Q: The target is a nucleotidyltransferase from Acinetobacter, or possibly one domain of it: MDGDFDFVSYDLDKMFGLLAKSNPTVLEWVRAHIVYFNAFPEWQGFRDGLLERIDYSALYHHYLSLAKGGMKVMQTADNFTYKKVFYSIRGLMSAELATQEQMPELLITDLFAQVNAIDPLRHWAEDYLEIKKQQKEKVQLPEAEQATILNLLEHKIEQLAEKSMQKADRRASLETYLTDYSRHLKQHYYQ

The starting minibinder is: MTVTVEIEDDELTVTVTDDDDDRRRRLRLDVSGYTVVLVMRDGDNFFLILADENGRFYFVKVKPR

A model of the two together, with the target as the first chain:
Amino acid sequence: MDGDFDFVSYDLDKMFGLLAKSNPTVLEWVRAHIVYFNAFPEWQGFRDGLLERIDYSALYHHYLSLAKGGMKVMQTADNFTYKKVFYSIRGLMSAELATQEQMPELLITDLFAQVNAIDPLRHWAEDYLEIKKQQKEKVQLPEAEQATILNLLEHKIEQLAEKSMQKADRRASLETYLTDYSRHLKQHYYQ
Amino acid sequence: MTVTVEIEDDELTVTVTDDDDDRRRRLRLDVSGYTVVLVMRDGDNFFLILADENGRFYFVKVKPR
């Protein structure tokens, strides 16, 4: 161990428990597509099976909660930065894609391609990329801009709440898939 | 950008070379006691599956500083 990296580690049961809840943090493992070494020949099949069974209602609620949480934090002292605004916008865009049963892309330019071109939040997020290049992402927004962006964020939340999610109940299918696969891995690879 | 992954002498080494200026960054991880099963990347994050001596899987996310 050293101070050169940050680590997060899960055993199989913890990882699969979080996947069963469609937790977006652990879904990063499944969406990662650049493979450098693979001694697990079943990986692609597992990944494809999981992606077919994503519980988009749960995913929507996770992203919405993350965005709302970020909005609360940015309104505390000295926290209304361009970076925190961007994080909340990203969460709301991802929540919207979940309502359309689309998996949000991790790369920001790919994510923008998934979102309506005239969405004011997308335009703000595109402008943010230039601010990040100037290393100003931790600068606070002026008070007048703070009020404007909060109104846009709140309006987006209202729009999302008006969209009733029509959803297949994928929760049971996802849980069964993960339970069966966990048993398979333990029988095949565990001593 | 060019990325190489090497596993040698219980060390996982990831070398990132910027093709435009040949700048290199290297991540070294001691994996003694583990078998490396999967190494993936998305952005700056590396995602690993390791197996211990009993075959138990661990899912590890690594972000270099």
């Amino acid at each position: 161990m050293d101070g050169d990296f940050d680590f997060v580690s899960y055993d199989l049961d913890k990882m699969f428990g979080l996947l069963a809840k469609s937790n977006p943090t652990v879904l990063e493992w499944v969406r990662a597509h650049i493979v450098y070494f693979n001694a697990f020949p079943e990986w692609q099949g597992f990944r494809d099976g999981l992606l077919e069974r994503i519980d988009y209602s749960a995913l929507y609620h996770h992203y919405l909660s993350l965005a709302k949480g970020g909005m609360k934090v940015m309104q505390t002292a000295d926290n209304f930065t361009y970076k925190k605004v961007f994080y909340s916008i990203r969460g709301l865009m991802s929540a919207e894609l979940a309502t359309q049963e689309q998996m949000p892309e991790l790369l920001i330019t790919d994510l923008f391609a998934q979102v309506n071109a005239i969405d004011p939040l997308r335009h703000w997020a595109e402008d943010y990329l230039e601010i990040k290049k100037q290393q100003k992402e931790k600068v606070q927004l002026p008070e007048a801009e703070q009020a404007t962006i909060l109104n846009l964020l709140e309006h987006k939340i209202e729009q999302l709440a008006e969209k009733s999610m029509q959803k297949a109940d994928r929760r049971a299918s996802l849980e069964t898939y993960l339970t069966d696969y966990s048993r398979h891995l333990k029988q095949h690879y565990y001593q | 950008m060019t990325v190489t992954v090497e596993i040698e002498d219980d060390e996982l080494t990831v070398t990132v070379t910027d093709d435009d200026d040949d700048r290199r960054r290297r991540l070294r991880l001691d994996v003694s006691g583990y078998t490396v099963v999967l190494v993936m990347r998305d952005g700056d994050n590396f995602f690993l599956i390791l197996a211990d001596e009993n075959g138990r899987f661990y899912f590890v996310k690594v972000k270099p500083r």

A: All structures and changes in binding described here are computed, and none is measured.

Q: The first step swaps binder Phe59 to His. This strand residue packs against target Leu12, Met15 and Trp29, with a backbone hydrogen bond to Tyr10. What happens?

A: The swap is predicted to destabilize the complex greatly. His59 keeps the backbone bond and still touches target Met15 and Trp29, but loses Leu12. A smaller, more polar ring probably suits this hydrophobic patch poorly.

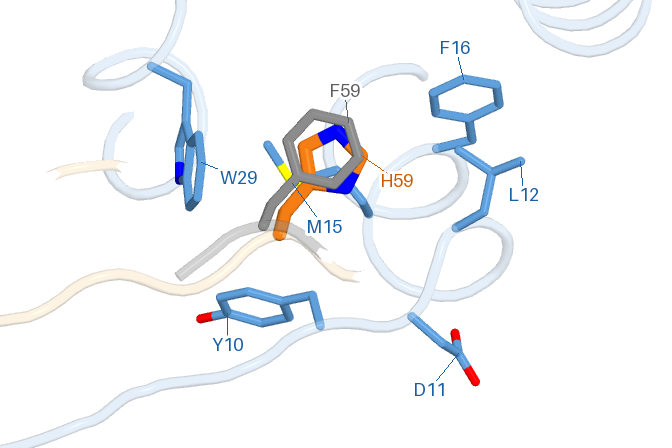
Binder Phe59 to His near target Leu12, Met15 and Trp29, with the old side chain gray, the new one orange and the target's residues blue. The close-ups each come from a single predicted structure, whose polar contacts are dashed; the text goes by what most predictions agree on, which may be fewer bonds.

Q: What about binder Phe59 to Tyr, with Met40 to Asp? The methionine lies on a strand against target Ala32, Val35 and Trp43.

A: This ranks far worse than the parent sequence, and the complex is too uncertain for contacts to be read. Both swaps bring polar groups to greasy surfaces, so either could be responsible.

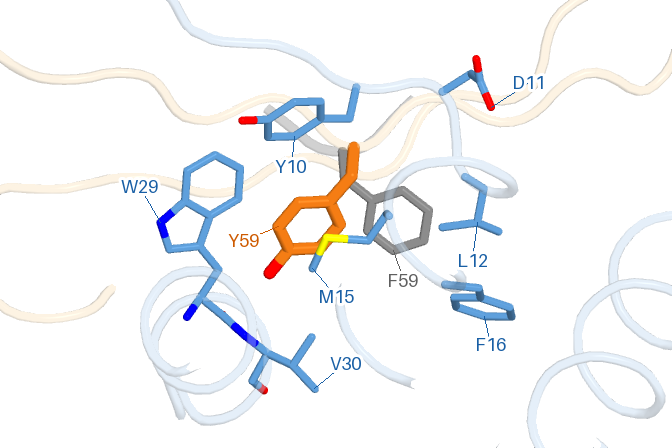
Binder Phe59 to Tyr near target Leu12, Met15 and Trp29.

Q: Two binder strand residues change next, Leu27 to Arg and Leu48 to Ile. The first rests on target Phe5, and the second only grazes target Trp29.

A: The modelled interaction hardly changes, so the parent sequence stays. Arg27 touches target Phe5 and Asp4, its long stem perhaps standing in for leucine. Ile48 remains marginal to the interface.

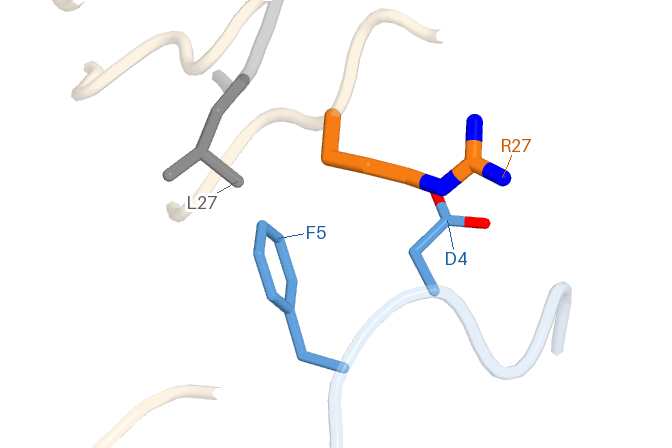
Binder Leu27 to Arg beside target Asp4 and Phe5.

Q: And binder Leu29 to Tyr, with Lys63 to Gln? Leu29 leans on target Phe7, while Lys63 bonds backbone to backbone with target Asp6.

A: The pair ranks about level and is not kept. Both contacts survive: tyrosine also offers a surface for packing, and the backbone bond does not need lysine.

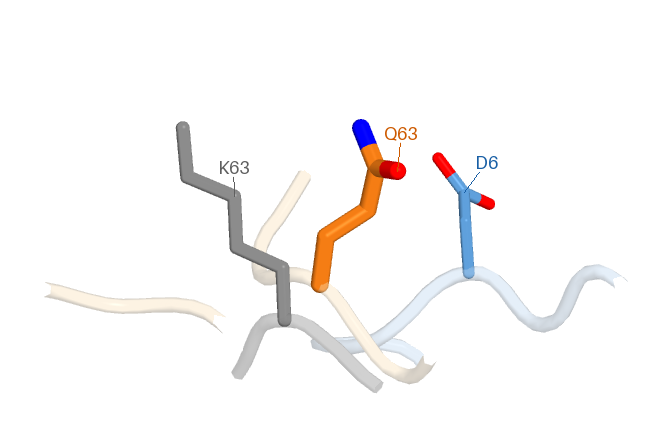
Binder Lys63 to Gln beside target Asp6.

Q: Suppose binder Phe59 goes to Ile, and Arg41 to Tyr. Arg41, on a strand, packs against and hydrogen-bonds to target Ile34 and Tyr36.

A: That is a far poorer predicted binder, with no reliable placement on the target. Losing the flat ring at 59 may matter, but so may losing the arginine.

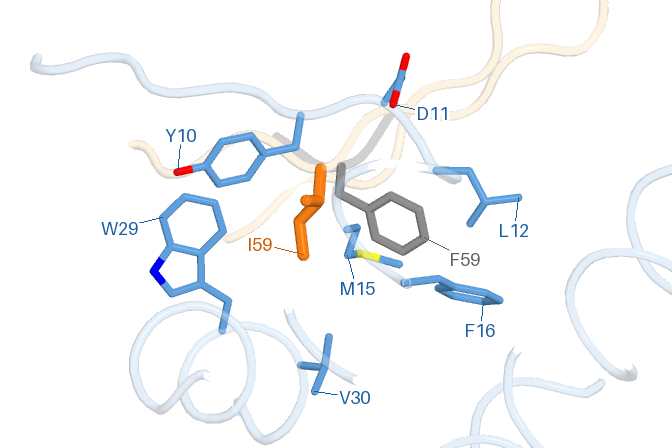
Binder Phe59 to Ile near target Leu12, Met15 and Trp29.

Q: How does binder Phe59 to Leu fare with Gly55 to Leu? That strand glycine just brushes target Tyr189 and Tyr190.

A: The modelled interaction gets much weaker, and the binder's position is again uncertain. Leucine may fill the patch less well than phenylalanine, or a side chain at 55 may strain the fold. The original residues remain.

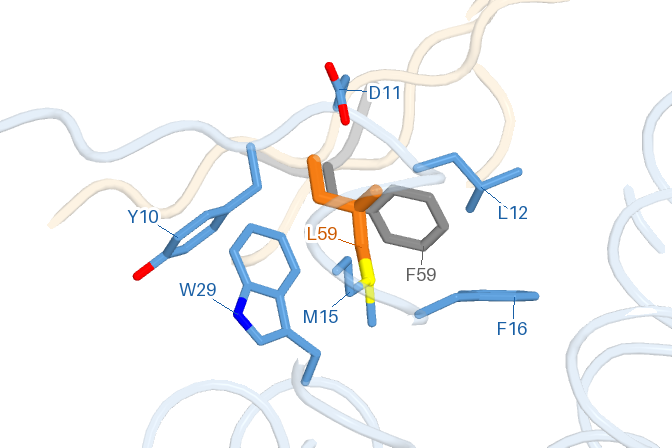
Binder Phe59 to Leu near target Leu12, Met15 and Trp29.

Q: Next come binder Val37 to Ile and Asn54 to Gln. Val37, on a strand, touches target Phe40 and makes a backbone bond with Ala39. Asn54, in a loop, makes one with target Gln191.

A: Predicted binding is essentially unchanged, and the parent sequence stands. These conservative swaps reproduce the old contacts.

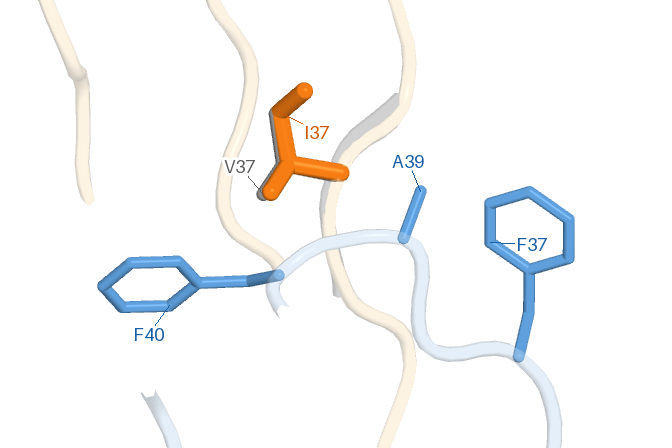
Binder Val37 to Ile beside target Ala39 and Phe40.

Q: What about binder Val62 to Ala alone? It sits on a strand against target Phe5 and Phe7.

A: This is predicted to stabilize the complex and becomes the parent sequence. Ala62 keeps target Phe5 but lets go of Phe7 in this model. Binder Val14 and Leu29 now reach target Phe5, and binder Leu27 reaches target Asp4. The smaller side chain may let the target's N-terminal segment settle closer.

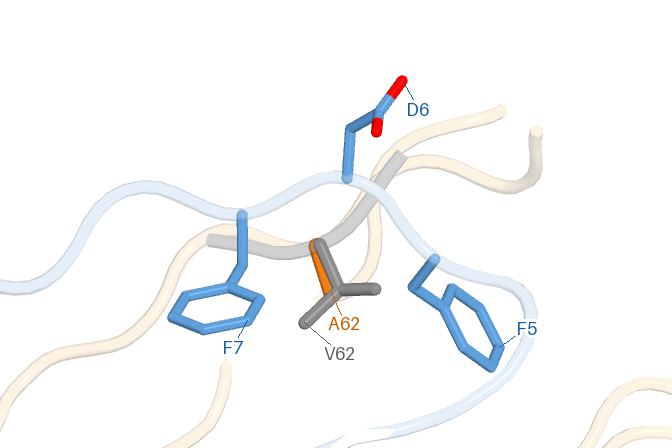
Binder Val62 to Ala beside target Phe5 and Phe7.

Q: The following step pairs binder Val37 to Lys with Asp42 to Thr. Val37 meets target Ala39 and Phe40, and Asp42, on the same strand, touches target Ala32 and Leu106.

A: It ranks better, and both swaps carry forward. Lys37 trades packing on target Phe40 for a backbone bond to it, keeping the bond to Ala39. Thr42 touches only target Leu106, and binder Lys61 loses its salt bridge to target Glu28. Better strand pairing or removal of a charge beside leucine could explain the gain.

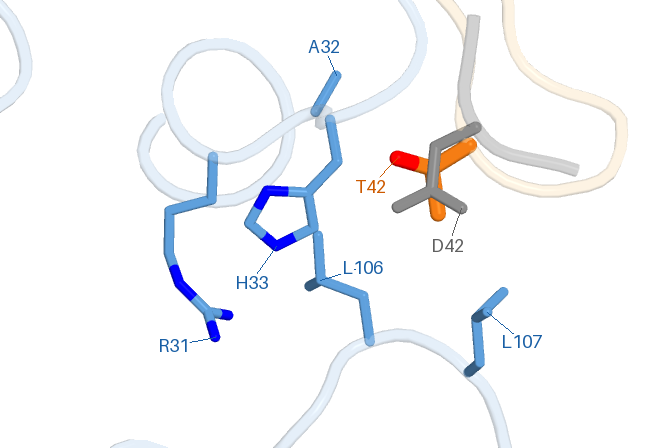
Binder Asp42 to Thr near target Ala32 and Leu106.

Q: What if binder Asn54 goes to Arg and Phe57 to Ile? Asn54 has its bond to target Gln191. Phe57, on a strand, packs against target Phe40, Tyr189 and Tyr190.

A: The result is a poorer predicted binder. Arg54 keeps the bond, and Ile57 keeps its backbone bonds to target Leu12 and Tyr190, but it packs only on Tyr190. Isoleucine probably cannot span the aromatic cluster, though Arg54 may share the blame.

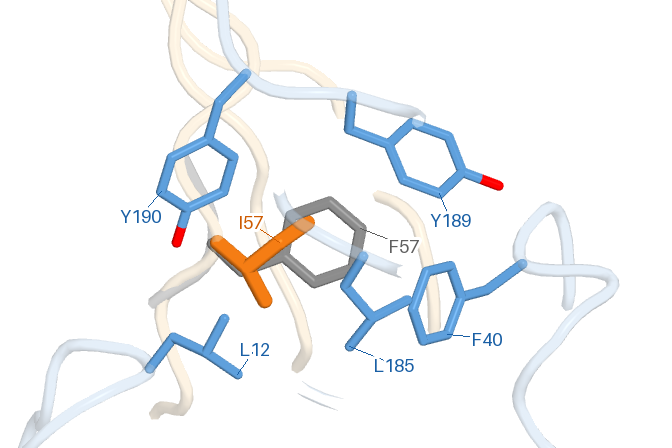
Binder Phe57 to Ile near target Phe40, Tyr189 and Tyr190.

Q: And binder Asn54 to Tyr, with Arg65 to Asn? The terminal arginine lies along target Gly3 to Asp6, forming a salt bridge with Asp6.

A: The ranking barely moves, so neither is adopted. Tyr54 keeps the bond to target Gln191. Asn65 loses the salt bridge but holds target Gly3, Asp4 and Phe5, suggesting that this charge pair is dispensable.

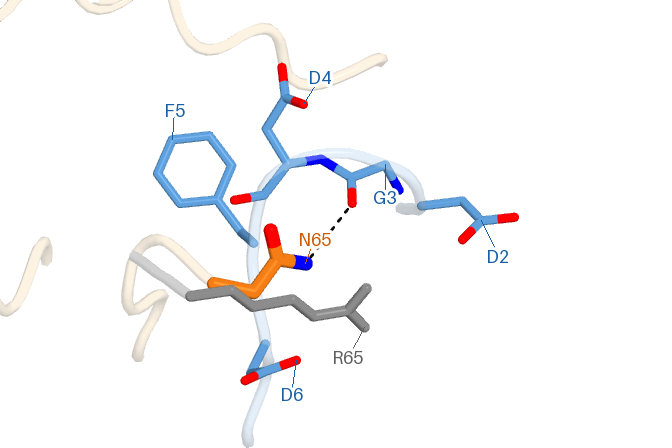
Binder Arg65 to Asn along target Gly3, Asp4, Phe5 and Asp6.

Q: Now take binder Ala62 to His and Pro64 to Phe. In the current parent sequence, Ala62 touches target Phe5 and Phe7, and Pro64, on the same strand, touches Phe5.

A: Together they are predicted to destabilize the complex. His62 touches only target Phe7, Phe64 finds no lasting partner, and binder Val14 also loses target Phe5. Added bulk at either position may displace that ring.

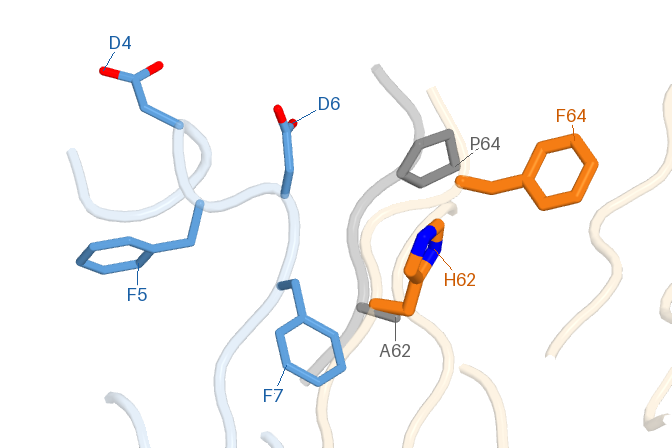
Binder Ala62 to His and Pro64 to Phe near target Phe5 and Phe7.

Q: What of binder Val5 to Phe and Arg56 to Met? These strand residues rest on target Tyr36 and Tyr190, respectively.

A: The modelled interaction gets weaker. Both contacts persist, and the new phenylalanine even reaches target Phe37, so the contacts do not explain the drop.

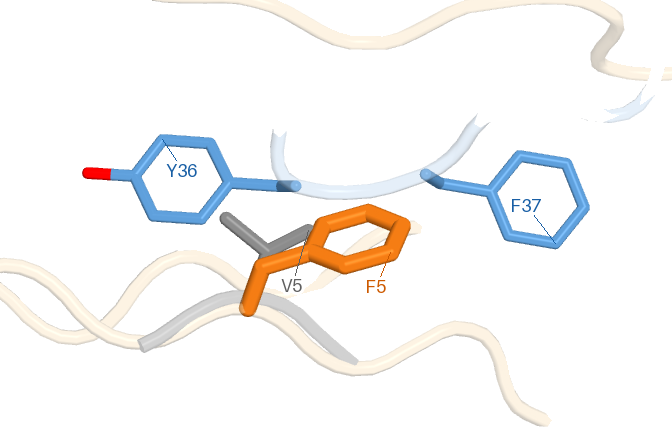
Binder Val5 to Phe beside target Tyr36 and Phe37.

Q: Then there is binder Thr42 to Tyr with Lys63 to Thr. Thr42 touches target Leu106, and Lys63 has its backbone bond to target Asp6.

A: This ranks about the same and is set aside. Tyr42 packs on target Arg31, Ala32 and Leu106 and hydrogen-bonds to Glu105 and the Leu106 backbone. Thr63 keeps its bond. The extra contacts bring no net predicted gain.

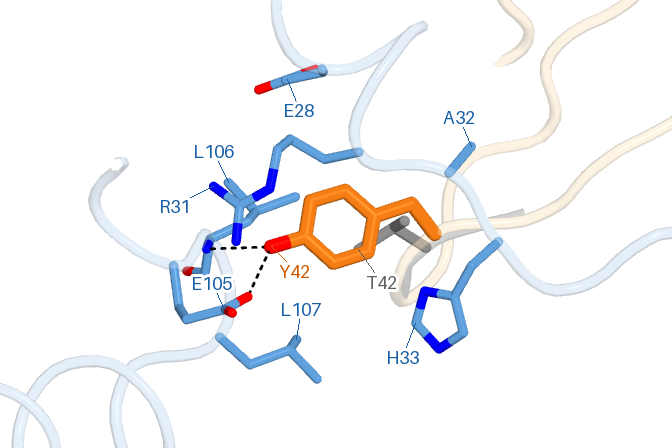
Binder Thr42 to Tyr near target Arg31, Ala32, Glu105 and Leu106.

Q: How about binder Lys37 to Trp alone? The lysine makes backbone bonds with target Ala39 and Phe40.

A: It is neither a better nor a poorer predicted binder, so lysine stays. Trp37 keeps both bonds and packs on target Ala39, Phe40 and Tyr189. Since such different side chains perform alike, the backbone probably matters most here.

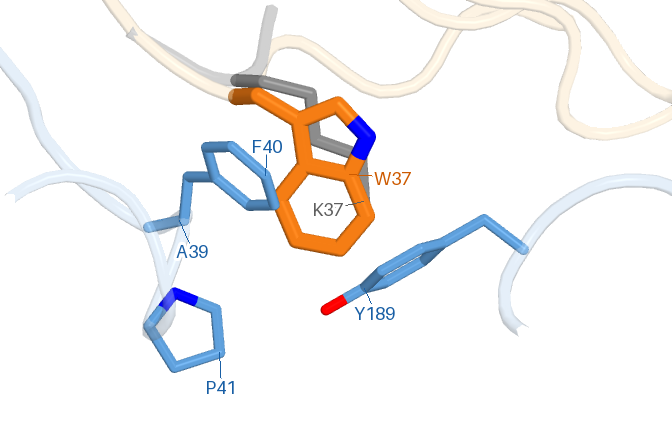
Binder Lys37 to Trp near target Ala39, Phe40 and Tyr189.

Q: And its strand neighbour, binder Leu38 to Pro? The leucine packs against target Asn38 and Trp43.

A: That ranks worse. Pro38 loses both contacts and only skims target Phe37 and Phe40, while binder Lys37 loses its backbone bond to target Phe40. Proline likely distorts the strand as well as removing hydrophobic surface.

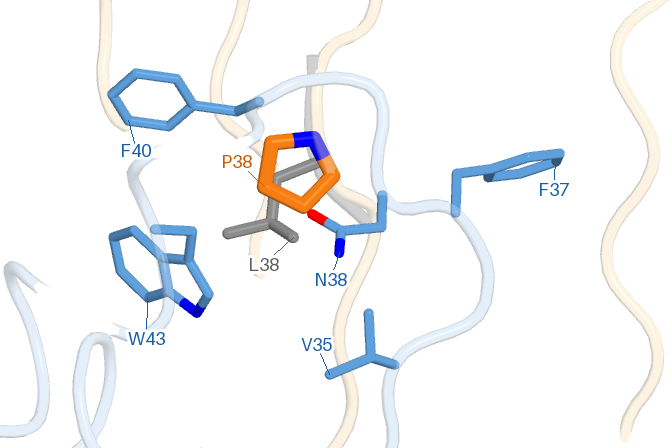
Binder Leu38 to Pro near target Phe37, Asn38, Phe40 and Trp43.

Q: Consider binder Val5 to Trp with Asn54 to Leu. Their present partners are target Tyr36 and Gln191.

A: The pair is predicted to destabilize the complex. Leu54 keeps its backbone bond, but Trp5 moves from target Tyr36 to Phe37, which binder Ile7 no longer touches. Both aromatics tried at 5 accompany a decline, hinting at crowding, though neither appears alone.

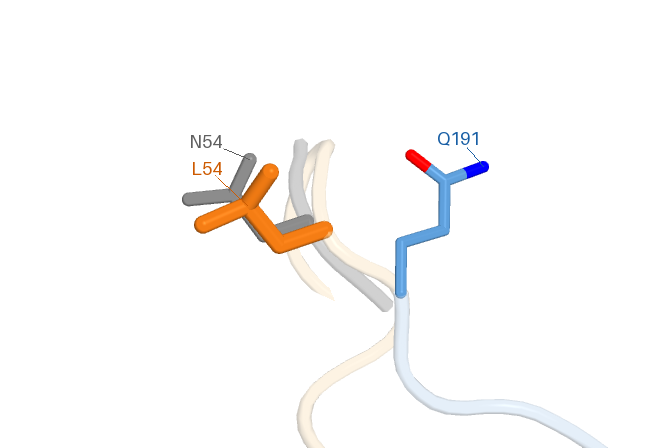
Binder Asn54 to Leu beside target Gln191.

Q: What happens with binder Phe47 to Leu and Lys61 to Arg, both on strands? Phe47 packs on target Glu28, Trp29 and Ala32. Lys61 touches target Trp29 and makes a backbone bond with Val8.

A: The modelled interaction gets stronger, and both are kept. Leu47 packs on target Trp29 and Val30, while Arg61 retains lysine's contacts and adds packing on target Val8. The pair may fit better around Trp29, but their shares cannot be separated.

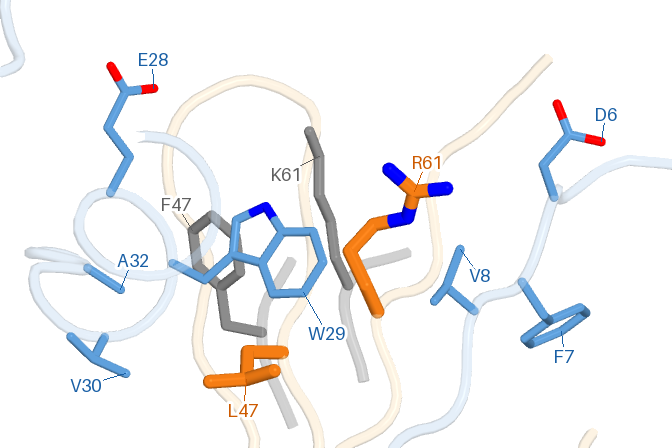
Binder Lys61 to Arg and Phe47 to Leu near target Val8, Trp29 and Val30.

Q: Which design comes out best overall?

A: That last one, a far better predicted binder than the start. It carries Val37 to Lys, Asp42 to Thr, Phe47 to Leu, Lys61 to Arg and Val62 to Ala.

Its sequence is: MTVTVEIEDDELTVTVTDDDDDRRRRLRLDVSGYTVKLVMRTGDNFLLILADENGRFYFVRAKPR

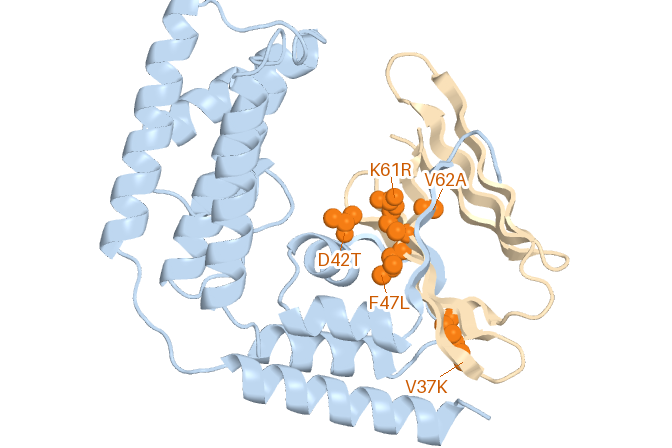
The whole final complex, with the target pale blue, the binder pale orange and the side chains that differ from the start as orange spheres.

Q: So what does this target want from a binder?

A: The predictions favor backbone pairing along two stretches: binder 57 to 65 with target Asp4 to Leu12, and binder 37 to 41 with target Ile34 to Phe40. Hydrophobic side chains complete the fit, with binder Phe59 on target Leu12 and Met15, binder Leu38 and Met40 on target Trp43, and binder Phe57 in the target's aromatic cluster. The evidence is clearest for Phe59 and Leu38, whose swaps appear alone.

They also favor a small residue at binder 62, and the pairs Lys37 with Thr42 and Leu47 with Arg61. Binder 37, 54, 63 and 65 appear tolerant, probably because their backbones do much of the work.

The predictions argue against replacing Phe59 or putting proline at 38. Less firmly, they disfavor a charge at 40, loss of the ring at 57, and bulky rings at 5, 62 or 64.